Mutating a nanobody against a VRR-NUC domain protein

The target, a VRR-NUC domain-containing protein from a marine sediment metagenome: MPKQGPEYRFRTRLCRRFDWAGYVAVKCAGSRPFDLIVMKGGYVAAVELKALGEDISPEQRSMQVRLAEQAGIDLILLRQYPRGRVLAVSLLEGDLSERGLQMLIEVLEGFLVDE

The starting nanobody: QVQLVESGGGLVQAGGSLRLSCAASGRIFSNDLMGWFRQAPGKEREIVGAIRWSDGKPYYADSVRGRVTISRDYAQNTVYLQMNSLKPEDTAVYYCAAVEVKKLGGGGYEFLRIYWGQGTQVTVSS

Modelled complex:
Amino acid sequence: MPKQGPEYRFRTRLCRRFDWAGYVAVKCAGSRPFDLIVMKGGYVAAVELKALGEDISPEQRSMQVRLAEQAGIDLILLRQYPRGRVLAVSLLEGDLSERGLQMLIEVLEGFLVDE
Amino acid sequence: QVQLVESGGGLVQAGGSLRLSCAASGRIFSNDLMGWFRQAPGKEREIVGAIRWSDGKPYYADSVRGRVTISRDYAQNTVYLQMNSLKPEDTAVYYCAAVEVKKLGGGGYEFLRIYWGQGTQVTVSS
């Protein structure tokens, strides 16, 4: 896997943002079961990163959903779009938790384009 | 387009209180978040808290939870940050920000862009 592609750069910046926001970010070996696990103050979330045009296989998604539900944690897909936009999607049923939305605000402001 | 103007900064003694205001001109959409960030010398800018425009629901960073209150005046397009029990560590430039957010079906959010105010200095003396 190239270590300098768009997803690698997004992941690198994102981990730096998590660190500055006070989260412990754990990069999972081989991106299994998730790309990242992030933790702060009793909150835990699993984070999957995808570049434009990449998808999670149905089998991987089913496994990740099962694990996140068993652990009682958020499972969030992040995708950076051109012009500084960021898509954040809960892969579990329902909306993001309020704590998950707070985490996204804390972390993503540095990626958004300033008007 | 949104323009943001902060006011209310200044010098205050440790243990004191201060109220910052942020007046927005332009359109604020219902899923937008308005919030406060701060940047101390030599540090990265960090969130203080935010409020969802539609329902006034606040979110706070853990470092300030219990010491700050964010509120909004819907009619005047204004957001406030009430800070109490101020410490020298709270010394920073405080920025108002508006984050344009589009809520998608199925539990998704698209974060589109951020607008920044000019910043207002808060200095807490010991």

The site lay toward the target's C-terminus and comprised a strand around R85 to S90, a loop containing D95 and L96, a helix including E98 to E109, and the tail from L112 to E115. The nanobody's CDR3 ran along the strand and tail, while CDR1, CDR2 and framework residues faced the helix. Residues are numbered sequentially along each chain, without an antibody numbering scheme.

All structures and outcomes here are model predictions, and experiments might show something different. Each mutant was built from and compared with the template, meaning the best design up to that point. Mutations always refer to the nanobody.

The first mutant, Y109->R/F111->W in CDR3, made the modelled interface deteriorate sharply. In the template, Y109 lay against target L96 and shared a backbone hydrogen bond with A88. F111 made a similar bond with target V86 and set its ring among A88, L104, L108 and L112. The mutant could not be placed reliably. Either a charge beside leucine or a larger ring in a hydrophobic pocket could have been responsible.

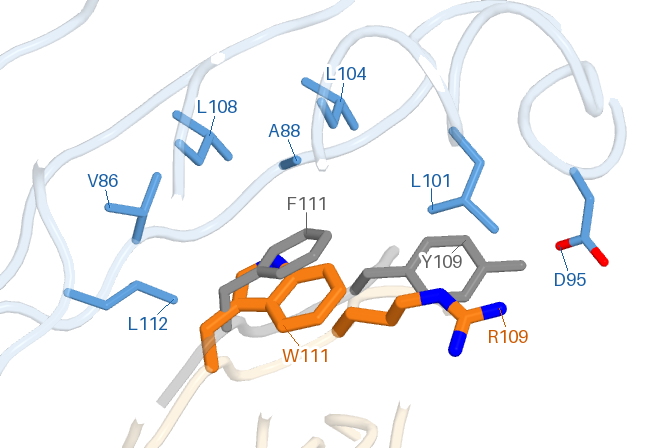
F111->W and Y109->R overlaid on the template's pose near target V86, A88, L101 and L108, with old side chains gray, new ones orange and target residues blue. Each close-up shows one of several predicted models, with close polar atoms joined by dashes; the discussion ignores those that don't recur across predictions.

With L33->F/E110->M, the modelled interface improved greatly. In CDR1, F33 kept the leucine's contact with I105 on the target helix. In CDR3, E110 had formed a salt bridge with target R85, whereas M110 rested against Y81 and L87. A flexible, nonpolar methionine plausibly suited that face of the strand, and exposed salt bridges often contribute little, although this mutant could not divide the credit. It became the template.

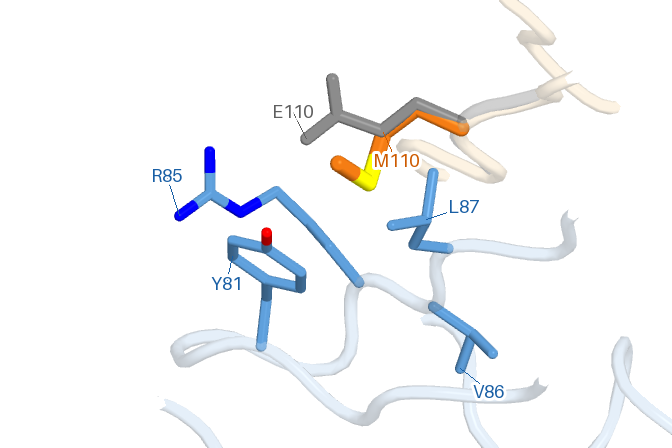
E110->M beside target Y81, R85, V86 and L87.

G107->A/F111->N, both in CDR3, brought a severe deterioration of the modelled interface. G107 had shared a backbone hydrogen bond with target S90, and the pocket around F111 now also included target I105. No dependable binding arrangement emerged. A small polar asparagine would be a poor replacement for a buried ring, though the alanine may also have mattered.

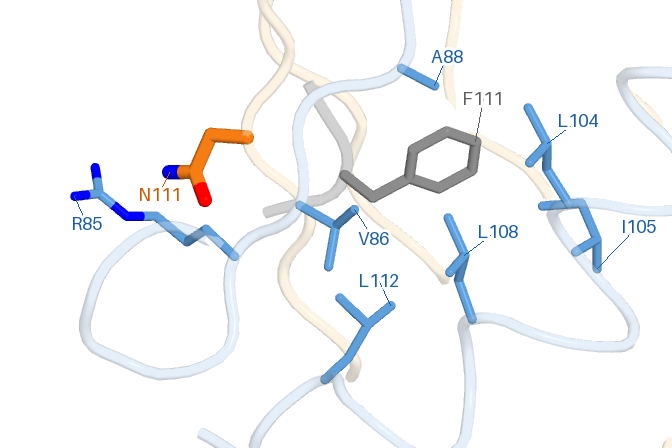
F111->N overlaid on the template's pose near target V86, A88, I105 and L108.

The modelled interface also deteriorated badly with K57->D/F111->D, which left the nanobody's position uncertain. K57, in CDR2, had touched target E98, so aspartate would bring like charges together there. At 111 it would put a charge among the target's leucines, where shedding water is costly.

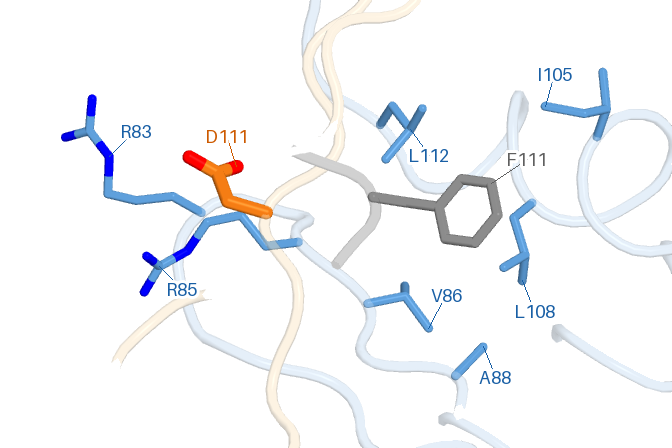
F111->D overlaid on the template's pose near target V86, A88, I105 and L108.

F111->Y/I114->F made the modelled interface deteriorate greatly. The nanobody shifted, and Y111 lay against target L87, outside the pocket. In CDR3, I114 had touched target L112 and bonded to the backbone of V113; F114 lost that bond but reached I105, L108, E109 and L112. Contacts appeared elsewhere, including a salt bridge from framework E44 to target R17, but the backbone bonds to target V86, A88 and S90 disappeared. The new contacts apparently could not make up for losing the strand pairing.

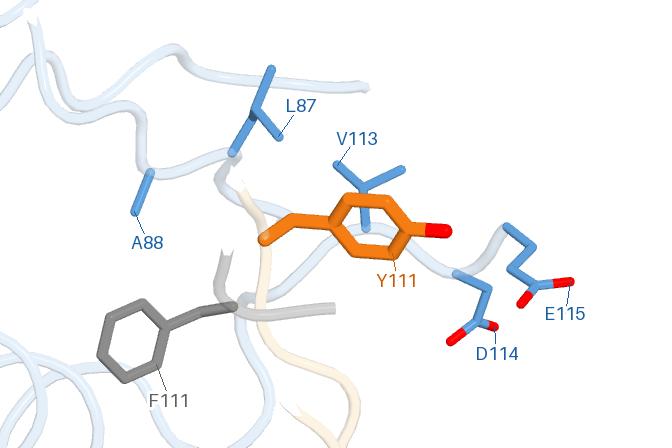
F111->Y, with the old binder overlaid on the new pose, near target L87, A88 and V113 to E115.

For Y59->K/K103->D, the modelled interface deteriorated steeply. Y59, in CDR2, had hydrogen-bonded to target E98 and leaned against E98 and Q102, while K103, in CDR3, had formed a salt bridge with target D95. The mutant docked differently, with K59 only grazing target D95, L96 and E98, and D103 finding no lasting partner. Removing the ring and reversing a charge beside an acidic loop could both have contributed.

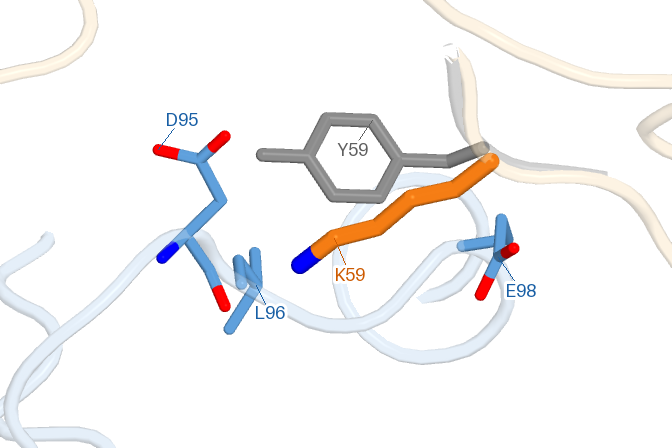
Y59->K, with the old binder overlaid on the new pose, near target D95, L96 and E98.

F33->L/R52->K caused the modelled interface to deteriorate. L33 still touched target I105 and also reached L101, but in CDR2 the salt bridge from R52 to target E98 vanished, leaving K52 without a steady contact. Framework I47 gained contact with target I105, while Y109 lost target L101. The two mutations' effects could not be separated here.

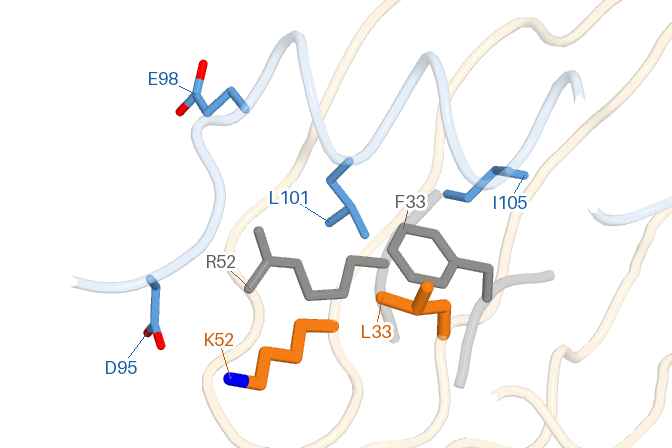
F33->L and R52->K near target D95, E98, L101 and I105.

A large deterioration of the modelled interface followed Y109->G/Y115->H, and no trustworthy complex was predicted. Y115, at the end of CDR3, had only brushed target D114 and E115, whereas Y109 had covered target L96 and L101 and paired with the backbone of A88. Glycine removes the side chain and loosens the backbone, making it the likelier cause.

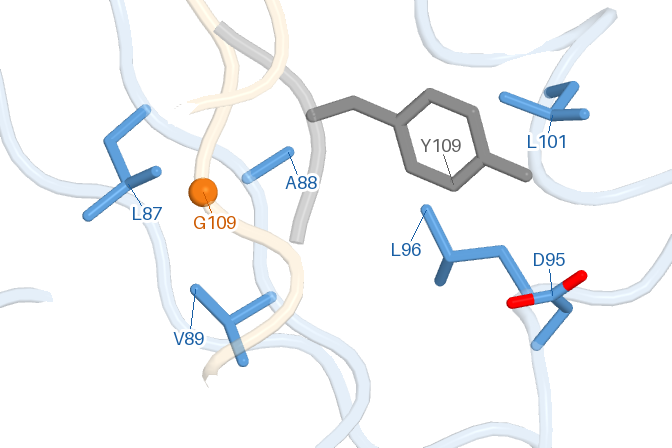
Y109->G overlaid on the template's pose near target A88, L96 and L101.

Y109->G/Y115->D likewise made the modelled interface deteriorate drastically, again without a reliable placement. The shared glycine pointed toward the loss of Y109, but aspartate beside the target's acidic tail could have added repulsion.

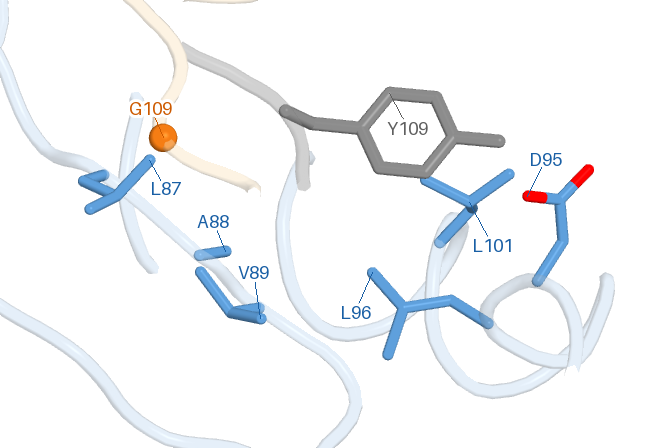
Y109->G overlaid on the template's pose beside target L87 to V89, L96 and L101.

With F111->L alone, the modelled interface deteriorated greatly. Leucine still reached target L108 and L112 but lost A88, L104, I105 and the backbone bond to V86. The backbone bonds to target S90 and V113 also went, despite new contacts with L87 and E109. Being hydrophobic was not enough; the phenyl ring probably filled the pocket in a way that held CDR3 in register.

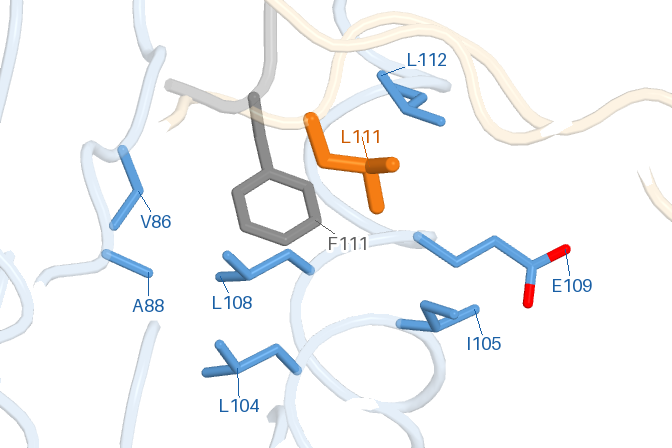
F111->L among target V86, A88, L104, I105, L108 and L112.

G107->S left the modelled interface essentially unchanged. Serine preserved the backbone bond with target S90, and added both a side-chain hydrogen bond to that backbone and close contact with the residue. There was room for a small side chain, but the extra contacts brought no clear benefit, and the template kept glycine.

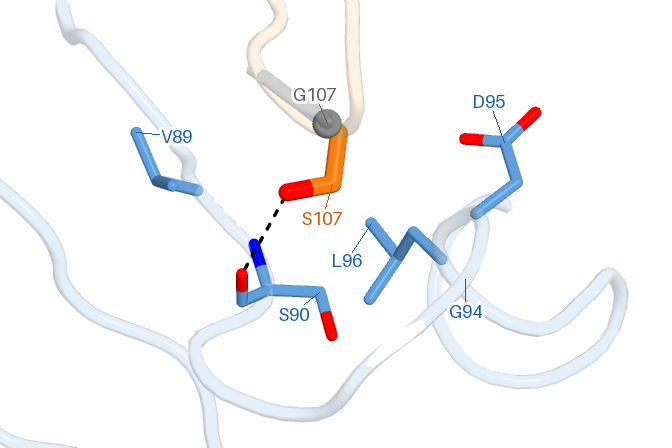
G107->S beside target V89, S90 and G94 to L96.

Y115->R improved the modelled interface. Where tyrosine had skimmed the target's tail, arginine formed a salt bridge with D114, and neighbouring framework W116 gained a backbone hydrogen bond to that same residue. A long, positive side chain appeared well matched to this acidic end. The mutant became the template.

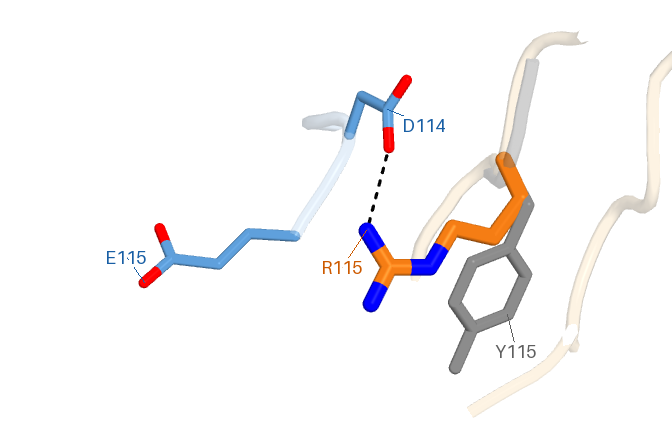
Y115->R beside target D114 and E115.

When F33->L was made on its own, the modelled interface deteriorated. Both side chains touched target I105. The mutant gained an I47 contact with that residue and a salt bridge from K57 to target E98, but F111 no longer reached I105. The contacts gave no clear explanation, though the comparison did isolate a preference for phenylalanine at 33.

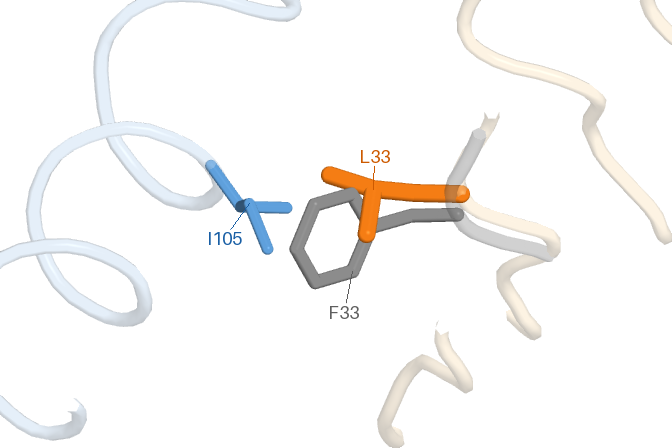
F33->L beside target I105.

The modelled interface deteriorated with L112->Y in CDR3. The nanobody's leucine had made only glancing contact with target R85 and L112, while tyrosine lay more fully against R85. Aromatic rings often pair well with arginine, so the contacts did not account for this result.

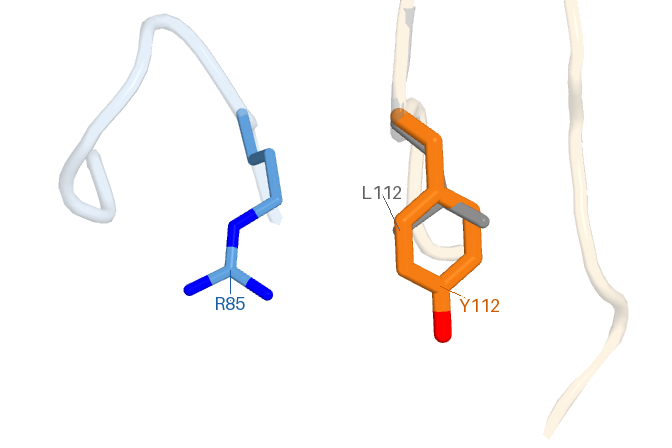
L112->Y beside target R85.

R52->K/Y59->W produced an improvement in the modelled interface. K52 lost the arginine's salt bridge to target E98, and K57 formed one instead. W59 gave up the tyrosine's hydrogen bond to E98, kept target Q102 and extended to I105. CDR3 residue V99 also met target I105, while Y109 lost its contacts with target D95. Broader coverage of the helix by tryptophan was a plausible explanation, although neither mutation was tested alone. Both entered the template.

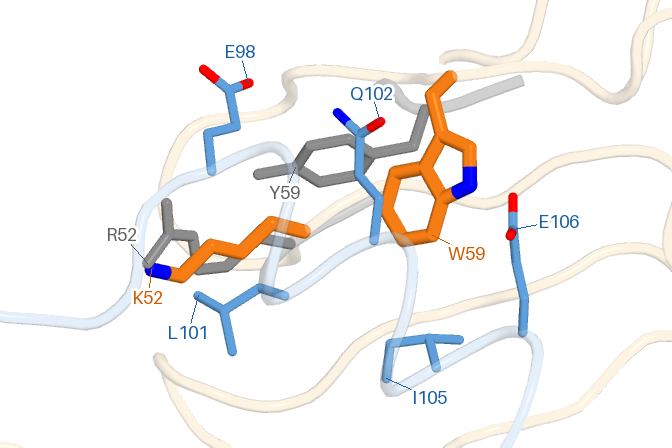
Y59->W and R52->K near target E98, L101, Q102, I105 and E106.

W59->H made the modelled interface deteriorate sharply. Histidine touched and hydrogen-bonded to target E98 but lost Q102 and I105. V99 also lost target I105, and Y109 lost target L101. A large ring covering the helix seemed more valuable here than a polar bond.

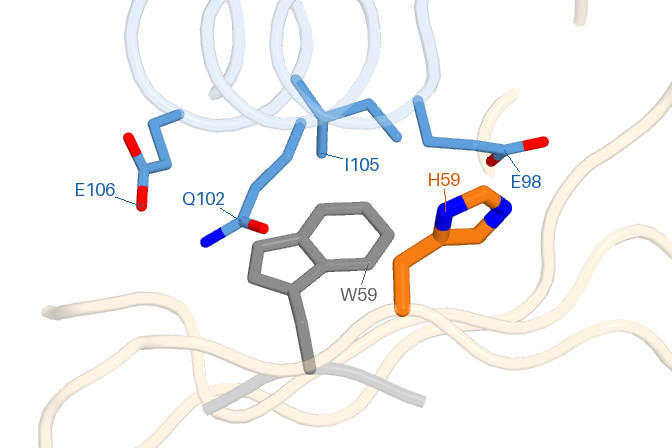
W59->H near target E98, Q102, I105 and E106.

Under F33->L/R115->Y, the modelled interface deteriorated greatly. L33 kept target I105 but lost L101, as did Y109. Y115 rested against target E115, without the arginine's salt bridge to D114 or its hydrogen bond to the E115 backbone, and W116 lost its bond to D114. Gains elsewhere, including a salt bridge from framework R45 to target E109, did not compensate. This agreed with the single mutants at both positions.

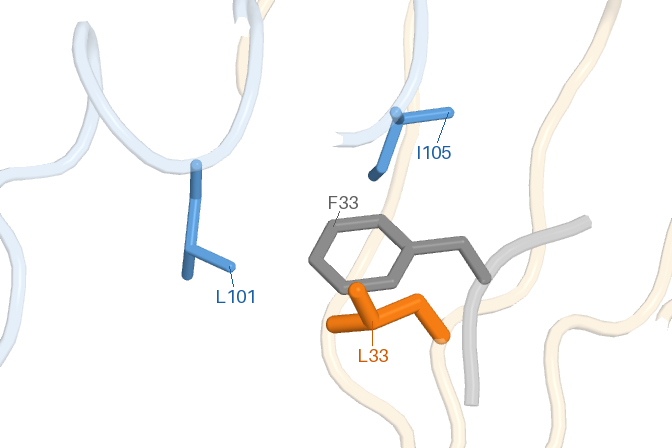
F33->L beside target L101 and I105.

F111->Y by itself led to a large deterioration of the modelled interface. The nanobody shifted, Y111 left the pocket for target L87, and the backbone bonds to target V86, A88 and S90 were lost. K52 replaced K57 as the partner of target E98, but the nanobody's D55 also came close to that like charge. The pocket apparently could not accommodate even an added hydroxyl.

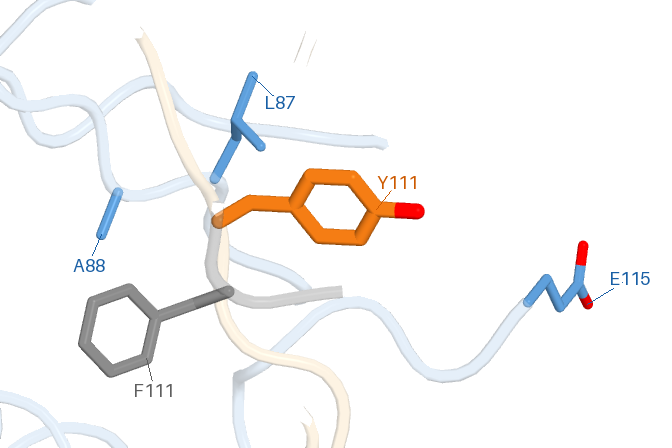
F111->Y, with the old binder overlaid on the new pose, near target L87, A88 and E115.

The best design overall carried L33->F/R52->K/Y59->W/E110->M/Y115->R. Its modelled interface was greatly improved over the start and was predicted with confidence.

Its sequence: QVQLVESGGGLVQAGGSLRLSCAASGRIFSNDFMGWFRQAPGKEREIVGAIKWSDGKPWYADSVRGRVTISRDYAQNTVYLQMNSLKPEDTAVYYCAAVEVKKLGGGGYMFLRIRWGQGTQVTVSS

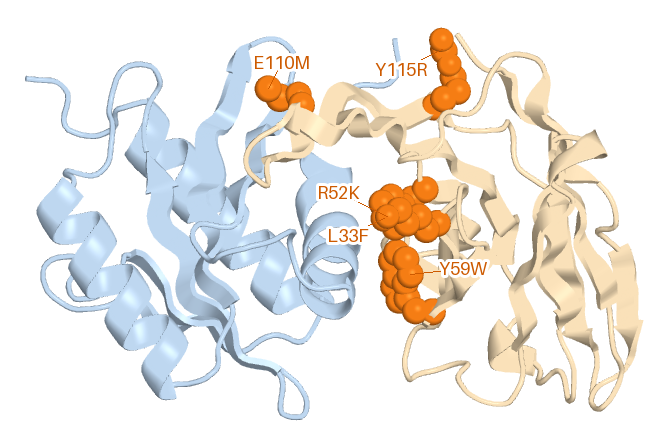
The whole final complex, with the target pale blue, the binder pale orange and side chains that differ from the start shown as orange spheres.

For this target, the predictions favored a CDR3 paired through its backbone with target V86, A88 and S90, and anchored by F111 in the hydrophobic pocket between strand and helix. Leucine or tyrosine at 111 was enough to disrupt that arrangement, and mutants carrying tryptophan, asparagine or aspartate there also fared poorly. Y109 over target L96 and L101 appeared worth keeping, although it was never changed alone.

Around this core, the predictions favored large aromatics near target I105, with phenylalanine over leucine at 33 and tryptophan over histidine at 59. Methionine at 110 fitted against target Y81 and L87, though its separate contribution was unknown. Arginine at 115 suited the acidic tail, and the best design retained K57 and K103 opposite target E98 and D95. Position 107 tolerated glycine or serine. The predictions argued against tyrosine at 112, against any change that pulled CDR3 off the strand and, less certainly, against negative charges facing the target's acidic residues.